# Antibody Fv design against Nocardia holo-[acyl-carrier-protein] synthase

The target is holo-[acyl-carrier-protein] synthase from Nocardia.

Target sequence: MTRIAPHSVLLPAISGPTALSAGVDIAAVDRIRTLLAAGNAFCEQVFRPAEIAYCTAFRDPAPHFAARFGAKEATLKALRLGLGVPPATRRLRDIEVCRTTGAPHLLLHHRMATLARRRGLTGATVSLSHDGDYALAWVLLAGQGCG

Starting Fv, numbered sequentially along each chain: VH: QVQLQQSGAELVKPGASVKLSCKASGYTDDELPVYWVKQRPGQGLEWIGEIIPYNGKTNFNEKFKSKATLTVDKSSSTAYMQLSSLTSEDSAVYYCTRNNPENYWGQGTLVTVSA VL: DIQMTQSPASLSVSVGETVTITCRASENIGIFLAWYQQKQGKSPQLLVYAASYLADGVPSRFSGSGSGTQYSLKINSLQSEDFGSYYCQHRNLNSVTFGGGTKLEIK

Predicted structure:
């Protein structure tokens, strides 16, 4: 009988029908700050009202906008929606980063929601950070039978 | 829902110090700042400063840098403002306010500095 | 360092009228302007954030507009509960600045 030592655990390889796709994005905080200062259009085209309310609650909103911009881009990368697809299919405003309690999460709208259903998405993990000049966003999407 | 409950009215003598409290009930996001605002009778709103509960980082209106000290006790969800070397110009209502992400204000604390 | 000039300082109007309150910034502040309402004896309440977005529960007769250095709060079909004081507010990295306020009184 083969025994595993009492202070050890064997972690088996990941298997099963769950498909995983990841995206990461780094956004320059000062570029976002410049876009926000230029007028209202960037803000209105890219962010939903709840995101604007959250970010503008901070003393310096630019890093928080940059992180959300990055999360939207990372989501597109995880969905493999590159620049060759129609703009209406890649609308950043339709990828909402929510933070009501605890960790951030995604709410998908309109065509993004339709795409998520078609691909069988069952969940997502979002992680945001910023330091100095940059914001970073990481997105992991999970689905069943995406193939 | 978040509610901000401020400490009761204070009657103090010139030259004294006072410590005001602002307790949050409900869930709060510690990365969002707590702001303090002064309003003298019949006057407008004046920002004193802010504190971010997560890391204790403060930022002050220059006018109040030597007047006010801001602290936070995260275990009790209570922010504090100490006002020092009080004069009659410090007689006012003092508000705390914060976002979570919706905006909430305390009920205000009246401070009266009287000889 | 940014100064916020709010006008008028007071305004006497009747229920049902349309009111516009203005706020001028000493430099470009983009979307970073808010409007607050303070009824007599009460704490201020947020009306508008990011220049033009209504806070939850604010009636649609309120609207905010503007960009750059010029901002307005408009109240259509004034109601009796709308009387009180109104403040614009700007926030940047170093400071939070309120306008001087506008007292809205019943005529």
């Amino acid at each position: 009988m083969t025994r595993i030592a009492p202070h050890s655990v064997l972690l088996p390889a990941i298997s099963g029908p769950t498909a995983l796709s990841a995206g990461v994005d780094i956004a320059a905080v000062d570029r976002i700050r410049t876009l926000l200062a230029a007028g209202n259009a960037f803000c209105e085209q890219v962010f939903r009202p709840a995101e604007i309310a959250y970010c503008t609650a901070f003393r310096d909103p630019a890093p928080h906008f940059a992180a959300r911009f990055g999360a939207k881009e990372a989501t597109l990368k995880a969905l493999r929606l590159g620049l060759g697809v129609p703009p209406a299919t890649r609308r950043l405003r339709d990828i909402e980063v929510c933070r009501t309690t605890g960790a951030p999460h995604l709410l998908l709208h309109h065509r993004m929601a339709t795409l998520a259903r078609r691909r069988g998405l069952t969940g997502a993990t979002v992680s945001l950070s910023h330091d100095g000049d940059y914001a970073l966003a990481w997105v992991l999407l999970a689905g069943q039978g995406c193939g | 829902q978040v509610q901000l409950q401020q400490s009761g009215a204070e009657l103090v003598k010139p030259g004294a110090s006072v410590k005001l409290s602002c307790k949050a009930s409900g869930y709060t996001d510690d990365e969002l700042p707590v702001y303090w605002v002064k309003q003298r009778p019949g006057q407008g709103l004046e920002w004193i400063g802010e504190i971010i509960p997560y890391n204790g980082k403060t930022n002050f209106n220059e006018k109040f840098k030597s007047k006010a000290t801001l602290t936070v006790d995260k275990s009790s969800s209570t922010a504090y403002m100490q006002l020092s070397s009080l004069t009659s110009e410090d007689s006012a209502v003092y508000y705390c306010t914060r976002n979570n992400p919706e905006n909430y204000w305390g009920q205000g604390t009246l401070v009266t500095v009287s000889a | 360092d940014i100064q916020m000039t709010q006008s008028p300082a007071s305004l006497s109007v009747s229920v049902g009228e349309t009111v516009t309150i203005t706020c001028r910034a000493s430099e470009n502040i983009g979307i970073f302007l808010a409007w607050y309402q303070q009824k007599q004896g009460k704490s201020p309440q947020l009306l508008v954030y990011a220049a033009s977005y209504l806070a939850d529960g604010v009636p649609s007769r309120f609207s905010g507009s503007g960009s750059g250095t010029q901002y307005s709060l408009k109240i259509n079909s004034l109601q009796s509960e709308d009387f009180g004081s109104y403040y614009c507010q700007h926030r940047n990295l170093n400071s939070v600045t309120f306008g001087g306020g506008t007292k809205l009184e019943i005529k």

All structures and binding changes here are computed predictions, not experimental observations.

## Step 1

Changing heavy-chain D to Q at position 29 and light-chain S to K at position 52 is predicted to be neutral, so the starting design remains the incumbent. In CDR-H1, glutamine gives up the salt bridge to target R99, while in CDR-L2, lysine forms one with target E44. The loss and gain may cancel.

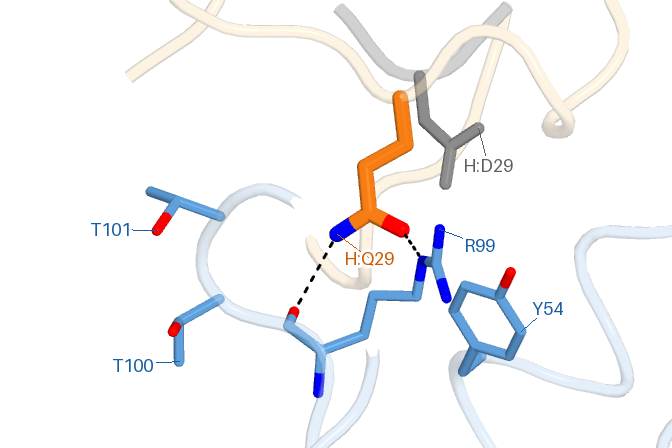
Heavy-chain D to Q at position 29 near target Y54, R99, T100 and T101, with the old side chain gray, the new one orange and target residues blue. Only one of the repeated predictions is pictured each time, with dashes for its possible hydrogen bonds; the discussion ignores those that don't recur across predictions.

## Step 2

Heavy-chain P to A at position 33, with E to I at position 50, is predicted to impair binding severely and is discarded. P33 rests against target F58, and E50 pairs with target R59. The variant cannot be placed reliably, so blaming the loss of either contact is an inference.

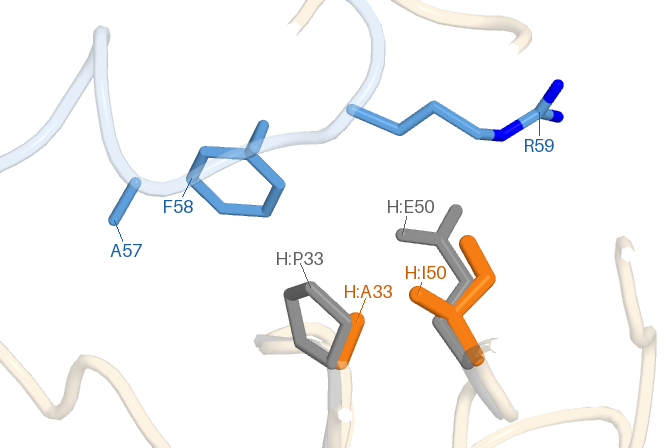
Heavy-chain E to I at position 50 and P to A at position 33, overlaid on the earlier pose beside target A57, F58 and R59.

## Step 3

Heavy-chain E to Y at position 102 and light-chain L to G at position 93 are together predicted to be strongly beneficial, giving a new incumbent. Neither residue at 102, in CDR-H3, makes a lasting target contact. In CDR-L3, leucine lies against target D60 and hydrogen-bonds through its backbone to target R59. Glycine bonds to both and pairs backbone to backbone with R59, while light-chain N92 gains a hydrogen bond to target R33. Removing the side chain may let the loop sit closer, though the two changes share the credit.

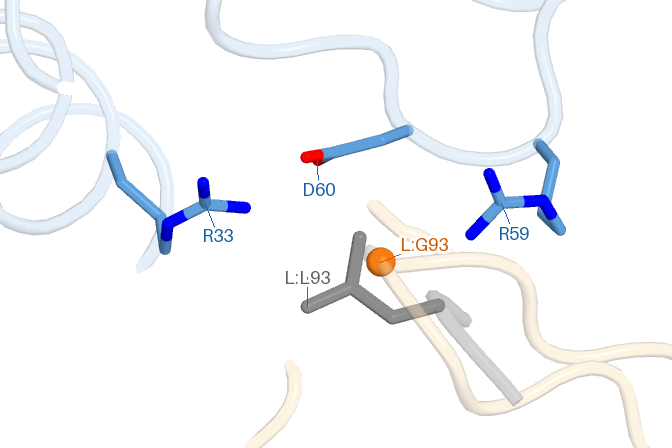
Light-chain L to G at position 93, with target R33, R59 and D60.

## Step 4

On its own, light-chain G to M at position 93 is predicted to be deleterious, and glycine stays. Methionine leans on target D60 much as leucine does, and the backbone pairing with target R59 disappears, along with the bond from light-chain N92 to target R33. This suggests that bulk here obstructs the loop's approach.

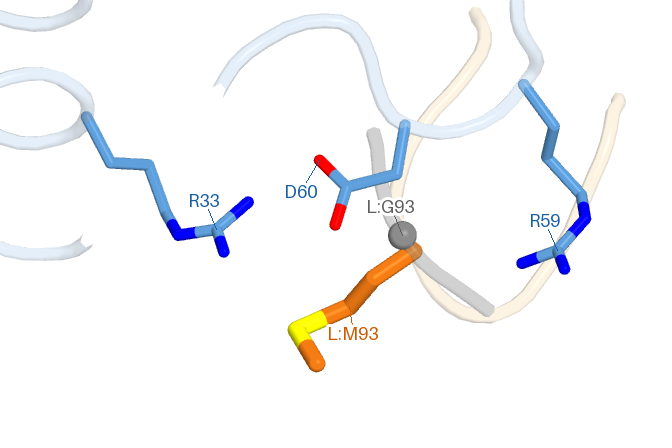
Light-chain G to M at position 93 beside target R33, R59 and D60.

## Step 5

Combining heavy-chain Y to N at position 35 with light-chain F to K at position 32 is predicted to be highly deleterious, and neither is kept. Y35 hydrogen-bonds to the backbone of target A57 and R59, and F32 covers target L36 and P61. No dependable pose emerges, but asparagine plausibly lacks the reach, and lysine brings charge to a nonpolar patch.

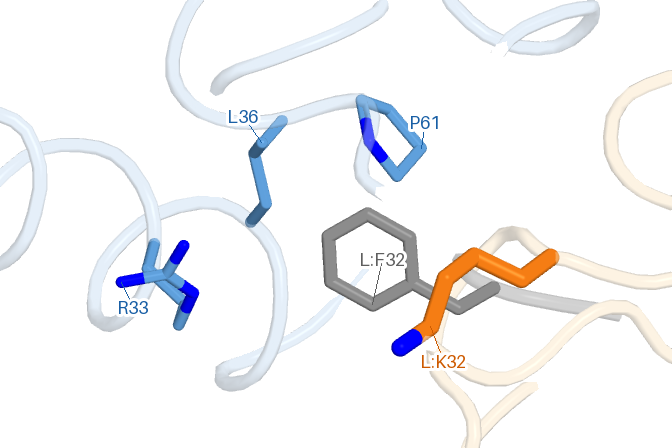
Light-chain F to K at position 32, with target R33, L36 and P61.

## Step 6

Heavy-chain L to W at position 32 plus light-chain Y to I at position 49 is predicted to leave binding about the same, so the incumbent stands. Tryptophan retains leucine's contacts with target Y54 and F58 and adds A57. Isoleucine, in the framework, still touches target I52 and A53 but has no hydroxyl for the backbone of target P49. Both sites may be tolerant, or the effects may offset.

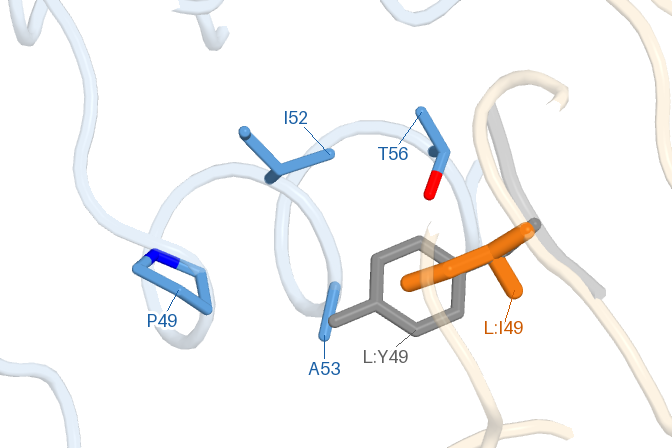
Light-chain Y to I at position 49 near target P49, I52, A53 and T56.

## Step 7

Binding is predicted to be impaired by heavy-chain L to V at position 32 with light-chain N to I at position 94, and both are dropped. Valine only grazes target Y54 and F58, where leucine makes firm contact. Position 94 merely brushes target R59 either way, so the shorter side chain at 32 is the likelier cause.

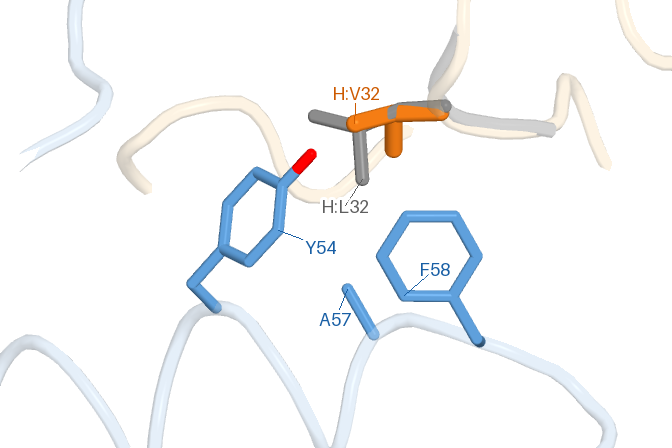
Heavy-chain L to V at position 32, with target Y54, A57 and F58.

## Step 8

Light-chain S to Y at position 52 is predicted to improve binding, and this variant becomes the incumbent. Serine scarcely reaches target N40, whereas the larger ring lies against it, and light-chain F32 picks up target A37. The added surface apparently outweighs hydrogen bonds lost from light-chain R91 and G93.

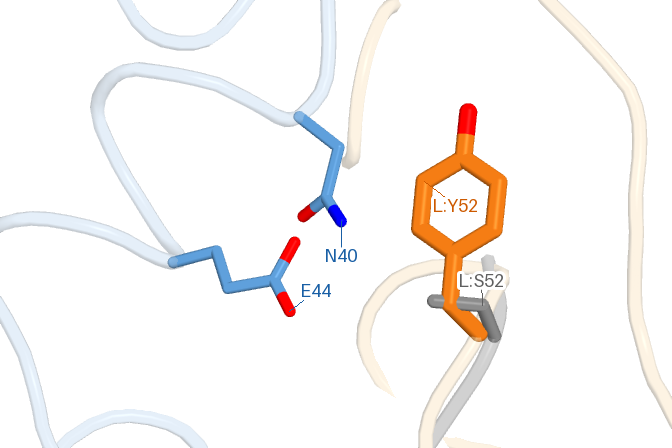
Light-chain S to Y at position 52 beside target N40 and E44.

## Step 9

Light-chain G to Y at position 30 and N to D at position 92 are jointly predicted to be very deleterious, and are rejected. In CDR-L1, tyrosine contacts target A37 but loses glycine's backbone pairing with it, and light-chain I31 loses its own with target L36. Aspartate, despite its complementary charge, loses asparagine's hold on target R33 and its backbone bond with target R59. Either disruption could be responsible.

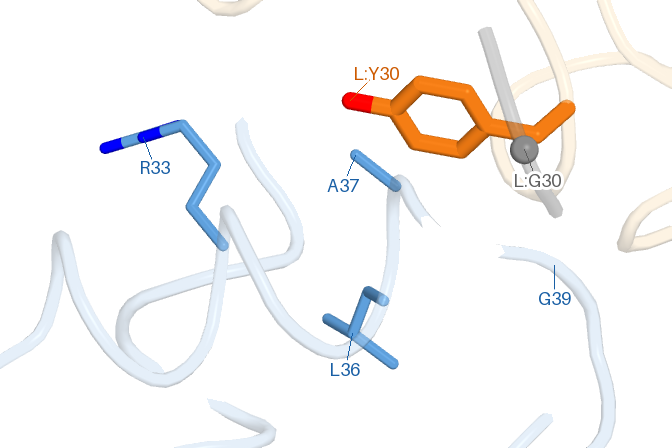
Light-chain G to Y at position 30 near target R33, L36, A37 and G39.

## Step 10

Changing light-chain F to M at position 32 and Y to S at position 52 is predicted to impair binding greatly, so the incumbent holds. Methionine keeps target P61 but trades L36 and A37 for T56, and the CDR-L1 backbone bonds to L36 and A37 vanish. Serine gives up target N40. The loss exceeds the gain in step 8, suggesting that the ring at 32 also matters.

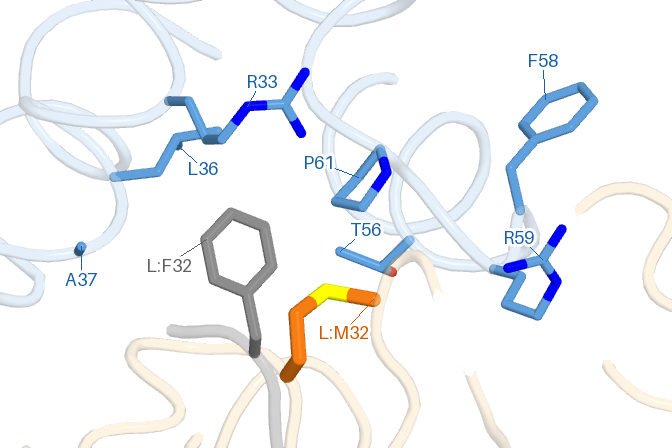
Light-chain F to M at position 32, with target R33, L36, A37, T56, F58, R59 and P61.

## Step 11

A neutral effect is predicted for heavy-chain N to S at position 59, and asparagine is retained. Serine at this CDR-H2 site packs less against target R59 but still hydrogen-bonds to it, so a small polar group seems sufficient.

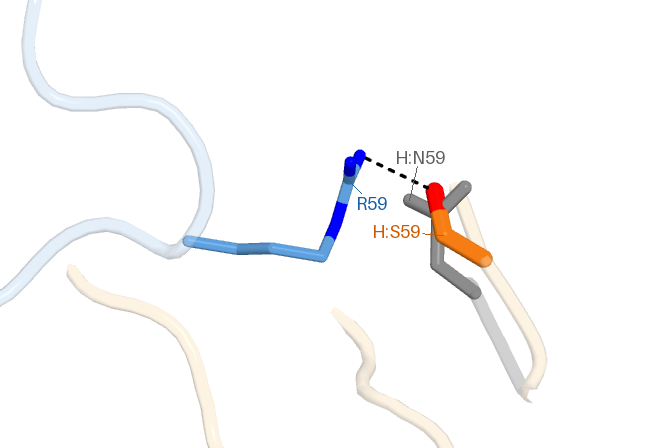
Heavy-chain N to S at position 59 beside target R59.

## Step 12

Heavy-chain E to Y at position 50, paired with light-chain G to V at position 30, is predicted to be severely deleterious and is not adopted. The variant's placement is uncertain. Tyrosine cannot replace the salt bridge to target R59, and branched valine may crowd the backbone contact with target A37.

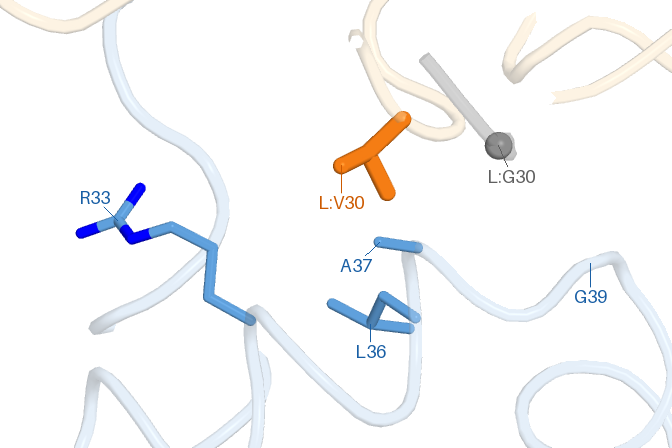
Light-chain G to V at position 30, with target R33, L36, A37 and G39.

## Step 13

Together, heavy-chain E to L at position 31 and light-chain G to R at position 93 are predicted to impair binding sharply, and both are set aside. Leucine touches target R99 without glutamate's salt bridge. Arginine gains a salt bridge to target D30, but sits near the like charge of target R33 and, as with methionine, loses the backbone pairing with target R59. Both changes may contribute.

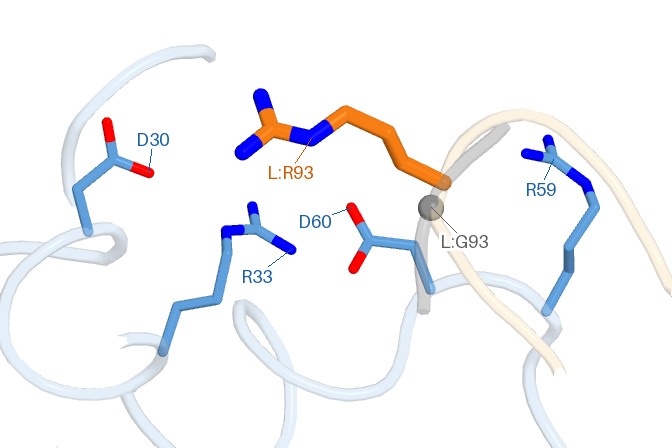
Light-chain G to R at position 93 among target D30, R33, R59 and D60.

## Step 14

Heavy-chain E to A at position 50 alone is predicted to be strongly deleterious, so glutamate stays. Alanine makes no stable target contact, forfeiting both packing and the salt bridge with target R59. Losing that pairing could also account for steps 2 and 12.

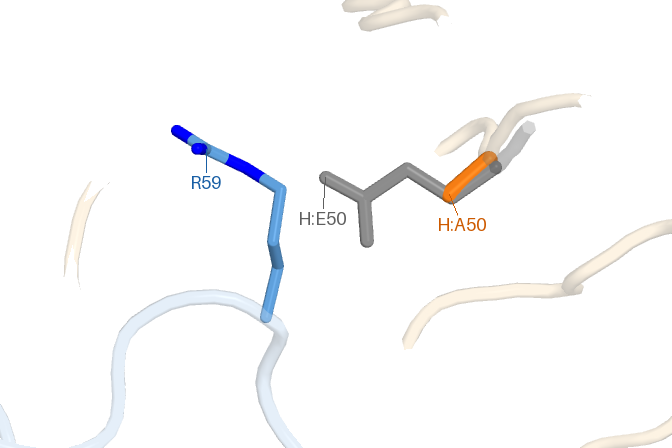
Heavy-chain E to A at position 50 beside target R59.

## The resulting design

The best design is that of step 8, carrying heavy-chain Y102 and light-chain Y52 and G93. It is predicted to bind far better than the start, with a confidently modelled interface.

Final sequence: VH: QVQLQQSGAELVKPGASVKLSCKASGYTDDELPVYWVKQRPGQGLEWIGEIIPYNGKTNFNEKFKSKATLTVDKSSSTAYMQLSSLTSEDSAVYYCTRNNPYNYWGQGTLVTVSA VL: DIQMTQSPASLSVSVGETVTITCRASENIGIFLAWYQQKQGKSPQLLVYAAYYLADGVPSRFSGSGSGTQYSLKINSLQSEDFGSYYCQHRNGNSVTFGGGTKLEIK

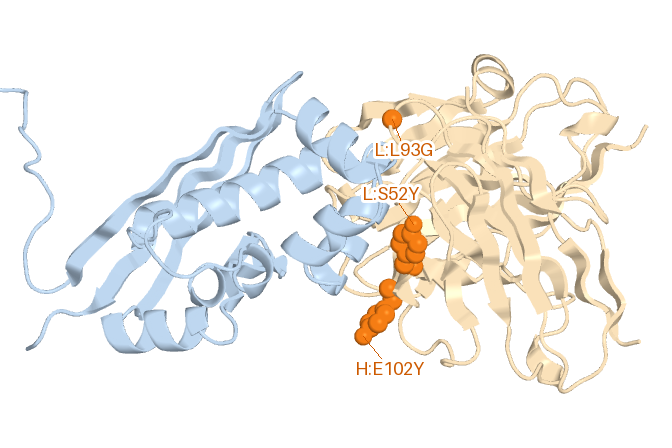
The whole final complex, with the target pale blue, the binder pale orange and side chains that differ from the start as orange spheres.

## What the predictions favor

Target R59 anchors the modelled interface. The predictions favor glutamate facing it at heavy-chain 50, a small polar residue at heavy-chain 59, and glycine at light-chain 93 for backbone pairing. Tyrosine is preferred to serine at light-chain 52, against target N40.

Evidence from paired changes is less certain. It supports light-chain G30 and F32 against target L36 and A37, light-chain N92 beside target R33, and heavy-chain Y35 along the target backbone at A57 and R59. It also favors heavy-chain P33 on target F58, a hydrophobe at least leucine's size at heavy-chain 32, and an acid at heavy-chain 31 for target R99.

Avoid removing the charge at heavy-chain 50, adding bulk at light-chain 30 or 93, and replacing the aromatic rings at heavy-chain 35 or light-chain 32.